Mutating a nanobody against CyaY

The target is the iron-sulfur cluster assembly protein CyaY from Rhodocyclales: MEENEFNGLAEKVLAEIEAGLERSGADLDFELGAGGVLEVEFADGAKMVINRHAASREIWVAARSGGFHFRHDGSAWRDTRDGAELFAKLEALVSAQVGEPVTLR

The starting nanobody, numbered sequentially along its chain, is: EVQLVESGGGLVQAGESLRLSCAASGSISSILLMGWYRQPPGKQREGVAAITAEGLTLYAESVKGRFAISKANAKNTVYLQMNSLRPEDTAVYYCKVADGSGGYWGQGTQVTVSS

The two are predicted to dock like this:
Amino acid sequence: MEENEFNGLAEKVLAEIEAGLERSGADLDFELGAGGVLEVEFADGAKMVINRHAASREIWVAARSGGFHFRHDGSAWRDTRDGAELFAKLEALVSAQVGEPVTLR
Amino acid sequence: EVQLVESGGGLVQAGESLRLSCAASGSISSILLMGWYRQPPGKQREGVAAITAEGLTLYAESVKGRFAISKANAKNTVYLQMNSLRPEDTAVYYCKVADGSGGYWGQGTQVTVSS
């Protein structure tokens, strides 16, 4: 995947995640910064950071439970370790942290 | 793809119970989260209950103590036991599954609670 194509896909998905967080109404704060870093802060002060790594062509998610890396397979962003789709993983992580069901799509 | 079949909705009186079920079929990979969302008349869809792959149960505050979510792993089926129903629980209830391939929504089942 060329870097320009990666940057476009990454920018799109970060915007989609941001929009999903906004629609969710969950008890959390978030901000998509200029570097393409989406920071999420939960009510208990825990943080989740979602950013892109152009050199590896990956989206990286840092959560309380650990770090996750996602690569685009042509149709979806997939966890590089277990193949899970990005939004499915994020929904599970965010829901567990919030303590209530959260959907981002 | 994945298909979700919801059942168990209906019309009941306040204080009664209903049990919803949602069976997932098709090309399912590892399930990460299964759950129920509802859309009350004229309002946005809201979370009701979910269960993670690890068995952690999650509930909206408005249903805690009244609703119980469970799953049958071998059948890829999630259940919602709804006790002590109130008129404000009236909504279309949607099943959602987040598996390794993505997220899937059911078509919805109507629950109507009369006073």

All structures and binding outcomes here are computer predictions, not measurements.

How does Ala98Leu, in the nanobody's CDR3 loop, change binding to CyaY?

Prediction: It leaves binding about as it is. Alanine rests against Ala88 in a target helix, and leucine also reaches the target's Glu91 and Ala92. Neighboring contacts shift, however, and the extra reach brings no net benefit. The starting design remains the parent, the best design so far, from which the next mutant is made.

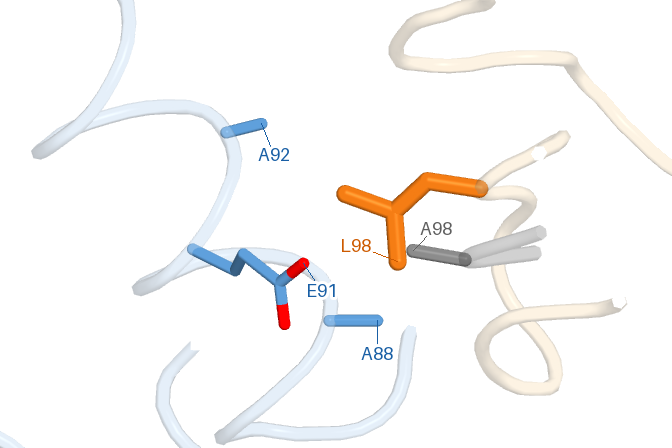
Ala98Leu, with the old side chain in gray, the new one in orange, and target residues Ala88, Glu91 and Ala92 in blue. Each close-up shows one of several predicted models, with close polar atoms joined by dashes; the text goes by what most predictions agree on, which may be fewer bonds.

Can the CDR2 mutant Ala50Tyr out-bind the parent?

Prediction: No, it falls far short. The small alanine sits against Pro101 in a target loop. With tyrosine, the nanobody cannot be reliably placed on CyaY, which suggests there is no room for the ring.

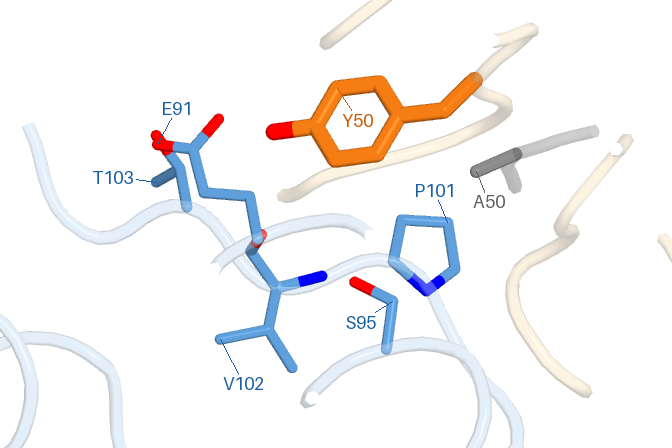
Ala50Tyr with target residues Glu91, Ser95 and Pro101 through Thr103.

Is Leu33Phe/Leu58Phe, spanning CDR1 and CDR2, affinity-enhancing, affinity-reducing or neutral?

Prediction: Strongly affinity-reducing. The parent's Leu33 lies against the target's Glu91 and Ala92, while its Leu58 covers target residues Ser95, Ala96, Gly99 and Glu100, where helix gives way to loop. The mutant yields no trustworthy complex. Either ring, or both, may be too bulky.

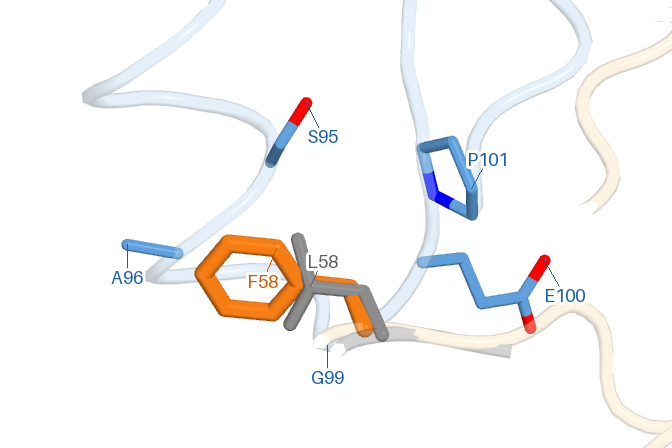
Leu58Phe with target residues Ser95, Ala96, Gly99 and Glu100.

What does Thr57Lys/Gly100Leu, in CDR2 and CDR3, do to binding?

Prediction: It boosts binding. Binder position 100 keeps its backbone hydrogen bonds to the target's Arg78 and Glu85, and leucine adds nonpolar contact with Ala84 in a target loop. That is the likelier source of the gain, since binder position 57 has no lasting contact either way, but this mutant cannot separate the two. Both mutations enter the parent.

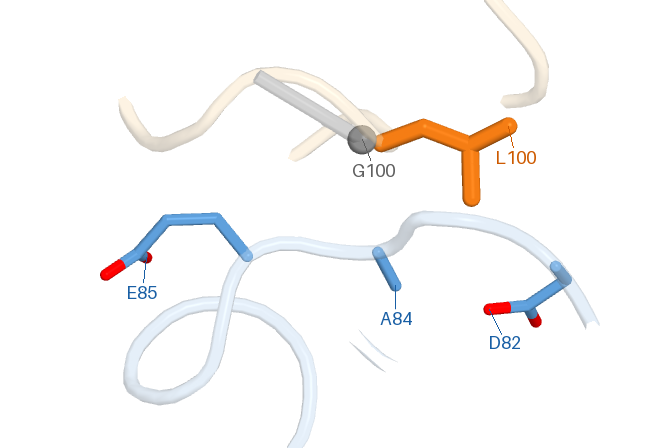
Gly100Leu with target residues Asp82, Ala84 and Glu85.

Can Ser30Arg, in CDR1, bind more tightly than this new parent?

Prediction: Yes, it can. Serine has no consistent partner, whereas the long, positively charged arginine forms a salt bridge with Asp82 in a target loop. The new charge pair probably explains the gain, and Arg30 is carried forward.

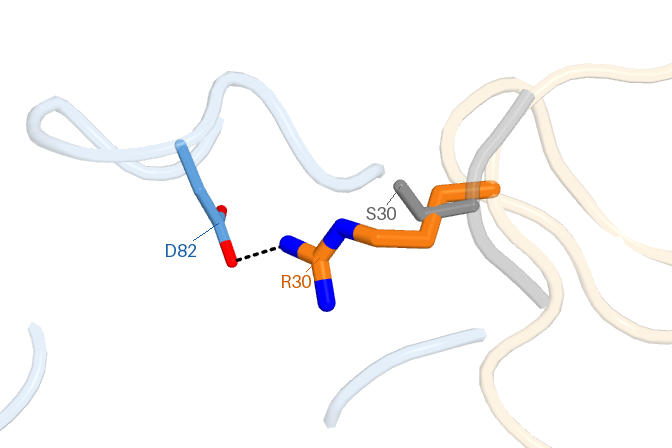
Ser30Arg with the target's Asp82.

Does Gly103Ile, in CDR3, enhance affinity, reduce it or act neutrally?

Prediction: It is neutral. Isoleucine meets Phe87, Ala88 and Glu91 on the target helix, which glycine does not engage. Meanwhile, the binder's Trp105 loses contact with the target's Thr103, perhaps canceling the benefit. The parent keeps glycine.

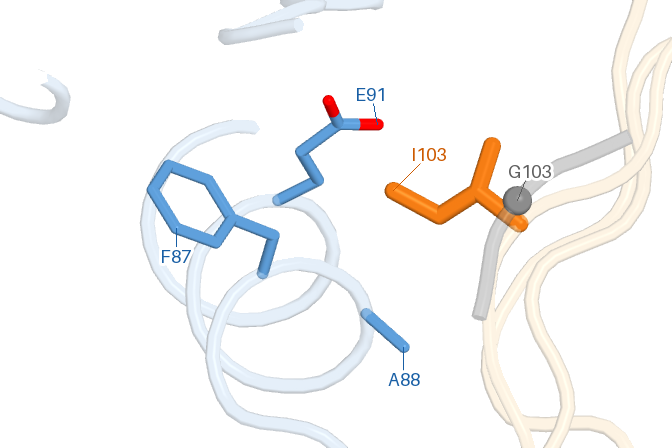
Gly103Ile with target residues Phe87, Ala88 and Glu91.

How does binding respond to Leu32Thr/Tyr59Asn, in CDR1 and CDR2?

Prediction: It erodes sharply. The binder's Leu32 presses against the target's Ala88, which the shorter, more polar threonine only grazes. Binder residues Leu33 and Ala98 also lose contacts on that helix. Binder position 59 merely skims the target with either side chain, so lost helix packing is a plausible cause, though neither mutation is tested alone.

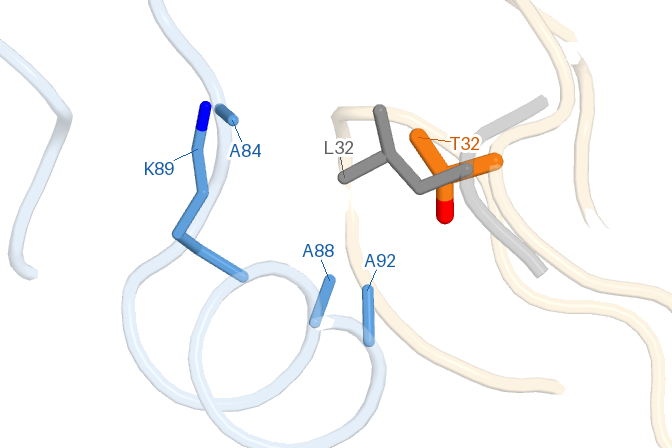
Leu32Thr with target residues Ala84, Ala88, Lys89 and Ala92.

Is the CDR3 mutation Ala98Asn affinity-enhancing, affinity-reducing or neutral?

Prediction: Strongly affinity-enhancing. Asparagine preserves alanine's contact with the target's Ala88 and adds hydrogen bonds to that residue's backbone and to the target's Glu91. Leucine brought no benefit here, so the site seems to reward well-matched polar groups more than size. Asn98 joins the parent.

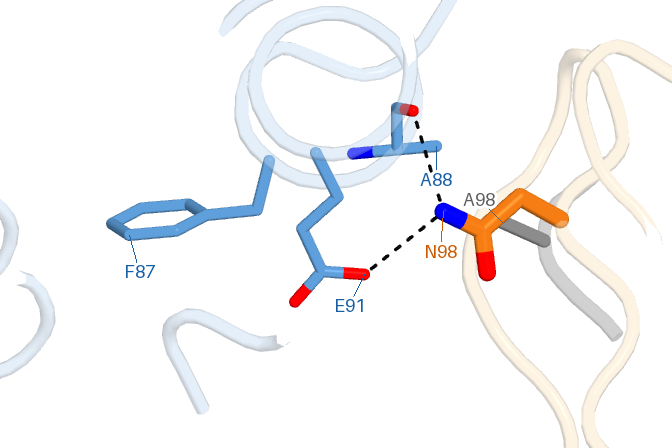
Ala98Asn with target residues Phe87, Ala88 and Glu91.

What happens to binding with Leu56Met/Leu100His, in CDR2 and CDR3?

Prediction: It drops steeply. Methionine touches the target's Ala96, as leucine does. Histidine keeps the existing backbone bonds, spreads over the target loop from Asp82 to Ala84, and adds hydrogen bonds to that loop's backbone. These contacts do not explain the drop or show which mutation causes it.

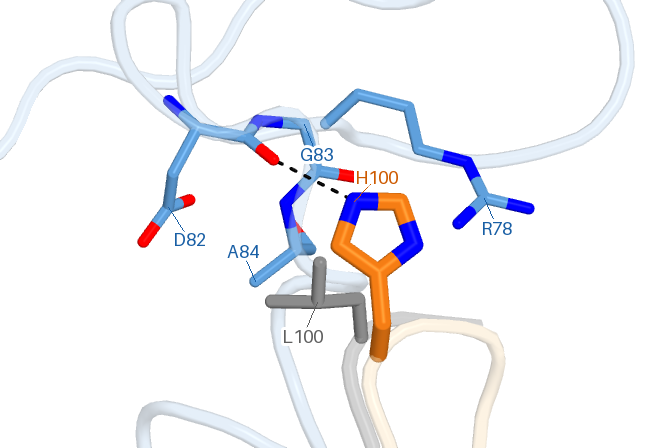
Leu100His with target residues Arg78, Asp82, Gly83 and Ala84.

Can the CDR2 double mutant Ala50Val/Leu56Phe out-bind the parent?

Prediction: No, it falls short. Valine still meets the target's Pro101, but phenylalanine gives up leucine's hold on the target's Ala96, and the binder's Leu58 loses that contact too. The larger side chains may together nudge CDR2 off the helix.

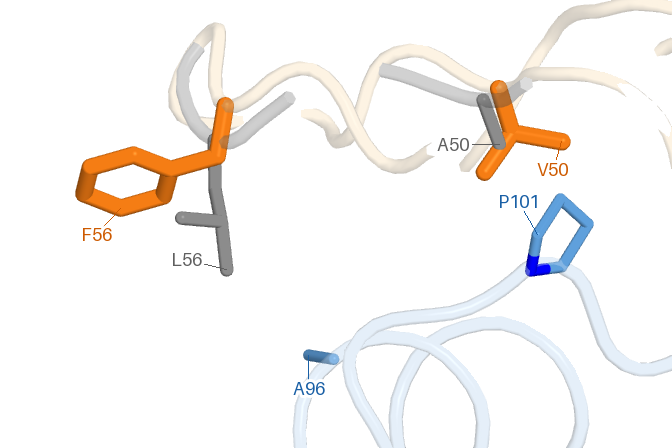
Ala50Val/Leu56Phe with target residues Ala96 and Pro101.

Does Leu33Val/Leu58Phe raise affinity, lower it or leave it alone?

Prediction: It lowers affinity greatly. Valine retains the contact with the target's Ala92, and phenylalanine covers the same patch as the leucine it replaces, but the binder's Leu56 comes away from the target's Ala96. Both mutants containing Leu58Phe fare badly, which casts suspicion on that ring, although both also alter Leu33.

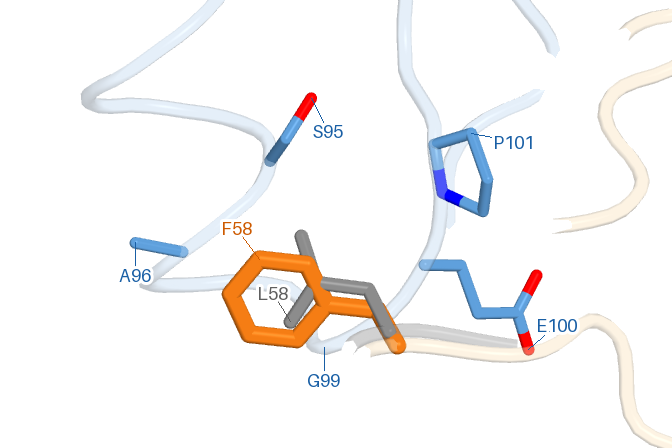
Leu58Phe with target residues Ser95, Ala96 and Gly99 through Pro101.

How does Leu58Gln on its own change binding?

Prediction: It erodes binding severely. Glutamine still reaches the target's Ser95, Gly99 and Glu100 but loses Ala96. A new backbone hydrogen bond between the binder's Tyr59 and the target's Gly99 does not make up the difference. This patch appears to need leucine's nonpolar, branched shape.

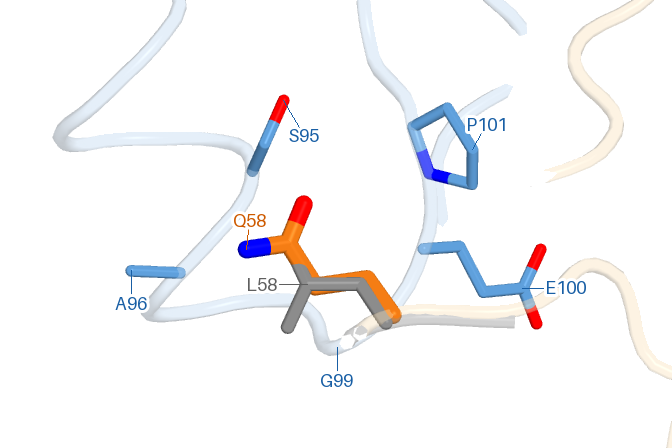
Leu58Gln with target residues Ser95, Ala96, Gly99 and Glu100.

Can Leu33Asp/Gly102Ser, in CDR1 and CDR3, beat the parent?

Prediction: No, it binds far more weakly. Aspartate abandons leucine's contact with the target's Ala92, while binder position 102 stays peripheral. The binder also loses Leu32's helix contacts and Arg30's salt bridge. A negative charge near the target's Glu91 may unsettle CDR1, though the serine could contribute too.

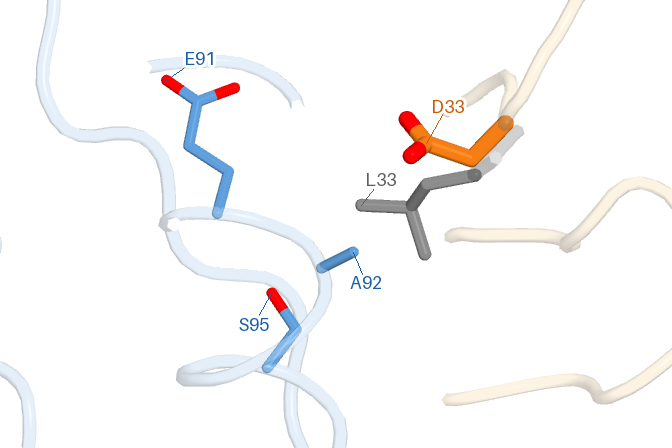
Leu33Asp with target residues Glu91, Ala92 and Ser95.

Is Leu100Phe affinity-enhancing, affinity-reducing or neutral?

Prediction: Affinity-reducing. The ring keeps leucine's contacts and also leans on the target's Asp82. However, the binder's Arg30 loses its salt bridge to that aspartate, and its Ser101 loses a backbone hydrogen bond to the target's Arg78. Phenylalanine may be displacing more valuable interactions.

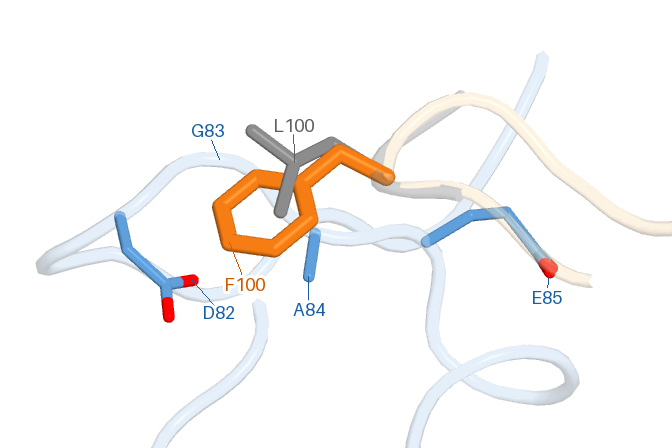
Leu100Phe with target residues Asp82 through Glu85.

What does the CDR3 pair Leu100Ile/Gly103Ile do to binding?

Prediction: It leaves binding much the same. The binder's Ile100 keeps leucine's contacts and adds the target's Asp82. Its Ile103 reaches the target's Phe87 and Ala88, while its Trp105 again parts from the target's Thr103. Isoleucine seems an acceptable stand-in at position 100, but neither mutation is kept.

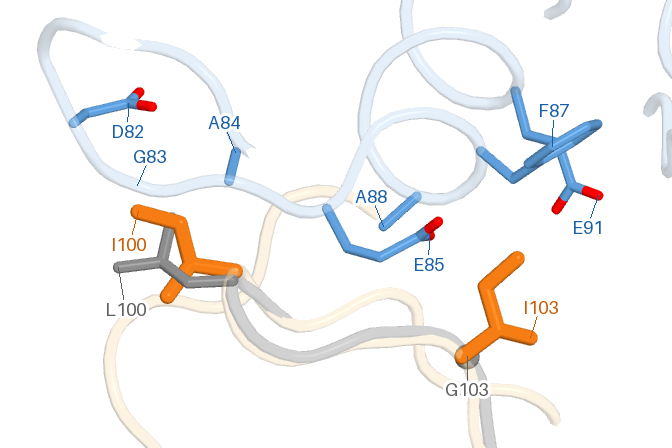
Leu100Ile/Gly103Ile with target residues Asp82, Ala84, Phe87 and Ala88.

Can Tyr59Trp, in CDR2, out-bind the parent?

Prediction: No, it roughly ties. Tyrosine only brushes the target loop from Gly99 to Pro101. Tryptophan gains a hydrogen bond to the target's Gly99, but it runs between backbones, so the larger ring seems to offer little. Tyrosine stays.

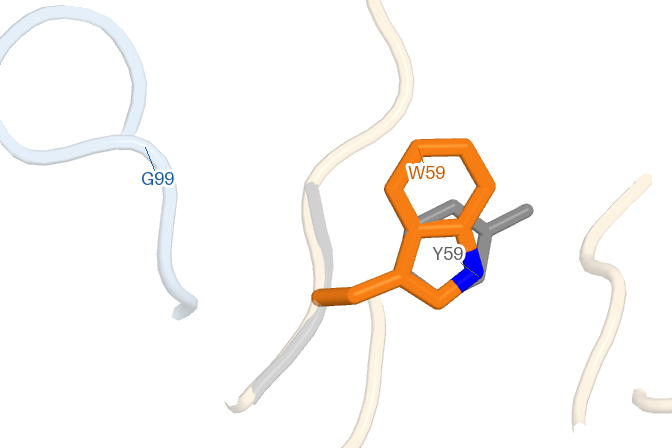
Tyr59Trp with the target's Gly99.

Does the reversion Leu100Gly enhance affinity, reduce it or make no difference?

Prediction: It reduces affinity. The backbone bonds to the target's Arg78 and Glu85 survive, but the packing against its Ala84 disappears. Because the binder's Lys57 is still present, this mutant isolates position 100 and shows that the leucine itself helps predicted binding.

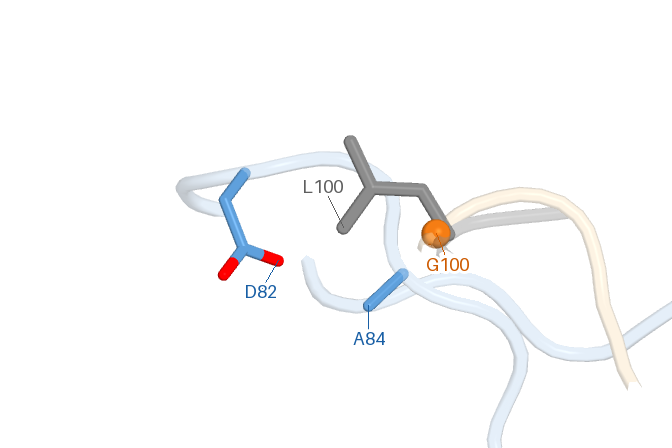
Leu100Gly with target residues Asp82 and Ala84.

How does Asn98Asp change binding?

Prediction: It weakens binding. Aspartate has nearly the same shape and still touches the target's Ala88, but its charged side chain cannot donate hydrogen bonds. The bonds to the target's Ala88 backbone and Glu91 vanish, and a negative charge now sits beside that glutamate. Both effects probably contribute.

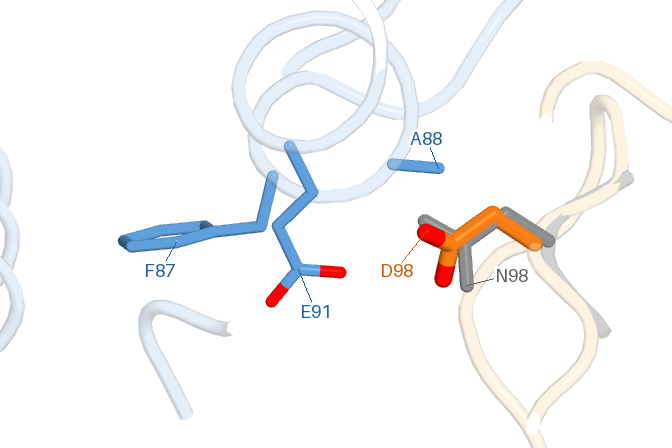
Asn98Asp with target residues Phe87, Ala88 and Glu91.

Can Lys96Arg, at the base of CDR3, bind better than the parent?

Prediction: No, it comes out about level. Either side chain forms a salt bridge with the target's Glu91 and lies against its Thr103, suggesting that both positive residues can do this job. The parent keeps lysine.

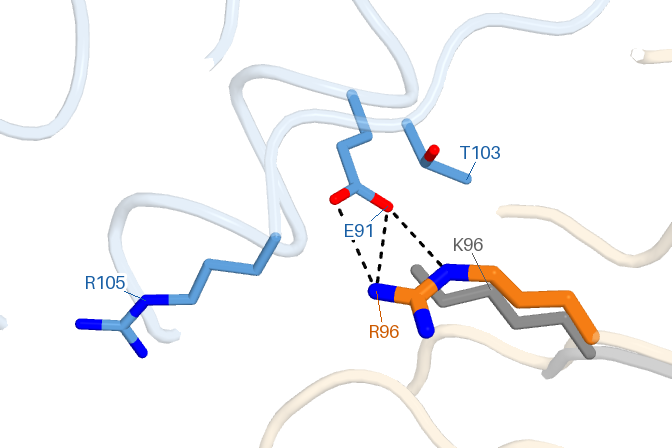
Lys96Arg with target residues Glu91, Thr103 and Arg105.

The best design overall carries Ser30Arg/Thr57Lys/Ala98Asn/Gly100Leu and is predicted to bind far better than the start, with a confidently modelled interface: EVQLVESGGGLVQAGESLRLSCAASGSISRILLMGWYRQPPGKQREGVAAITAEGLKLYAESVKGRFAISKANAKNTVYLQMNSLRPEDTAVYYCKVNDLSGGYWGQGTQVTVSS

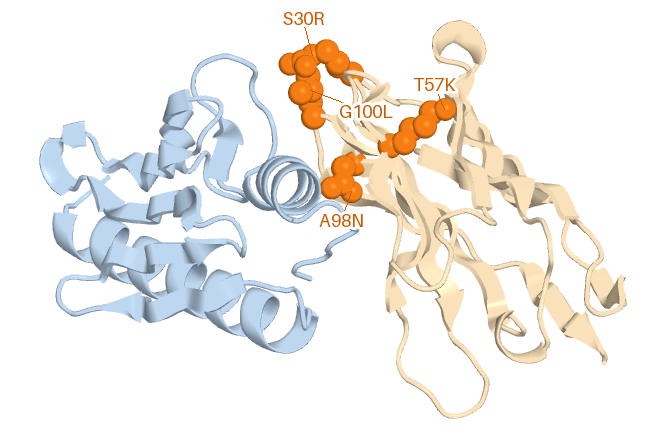
The final complex, with CyaY in pale blue, the nanobody in pale orange and the mutated side chains as orange spheres.

What does CyaY want from a binder? Along its helix, the predictions favor medium-sized nonpolar side chains: binder leucines 32, 33, 56 and 58 cover the target's Ala88, Ala92 and Ala96. The evidence is clearest for Leu58, since the others change only in double mutants. Nearby, the binder's small Ala50 and framework residues Tyr37 and Trp105 meet the target loop bearing Pro101 and Thr103.

The predictions also favor complementing the target's acidic residues. Its Glu91 pairs with a positive side chain at binder position 96 and a hydrogen-bond donor, asparagine, at 98, while its Asp82 pairs with arginine at binder position 30. At binder position 100, leucine, or perhaps isoleucine, adds useful packing to the backbone hydrogen bonds. The binder's Lys57 has no demonstrated role.

They disfavor tyrosine at binder position 50, glutamine at 58, aspartate at 98, and phenylalanine or glycine at 100, and suggest caution in replacing any leucine that faces the helix. Extra contact alone is a poor guide to predicted affinity, especially when it comes at a neighbor's expense.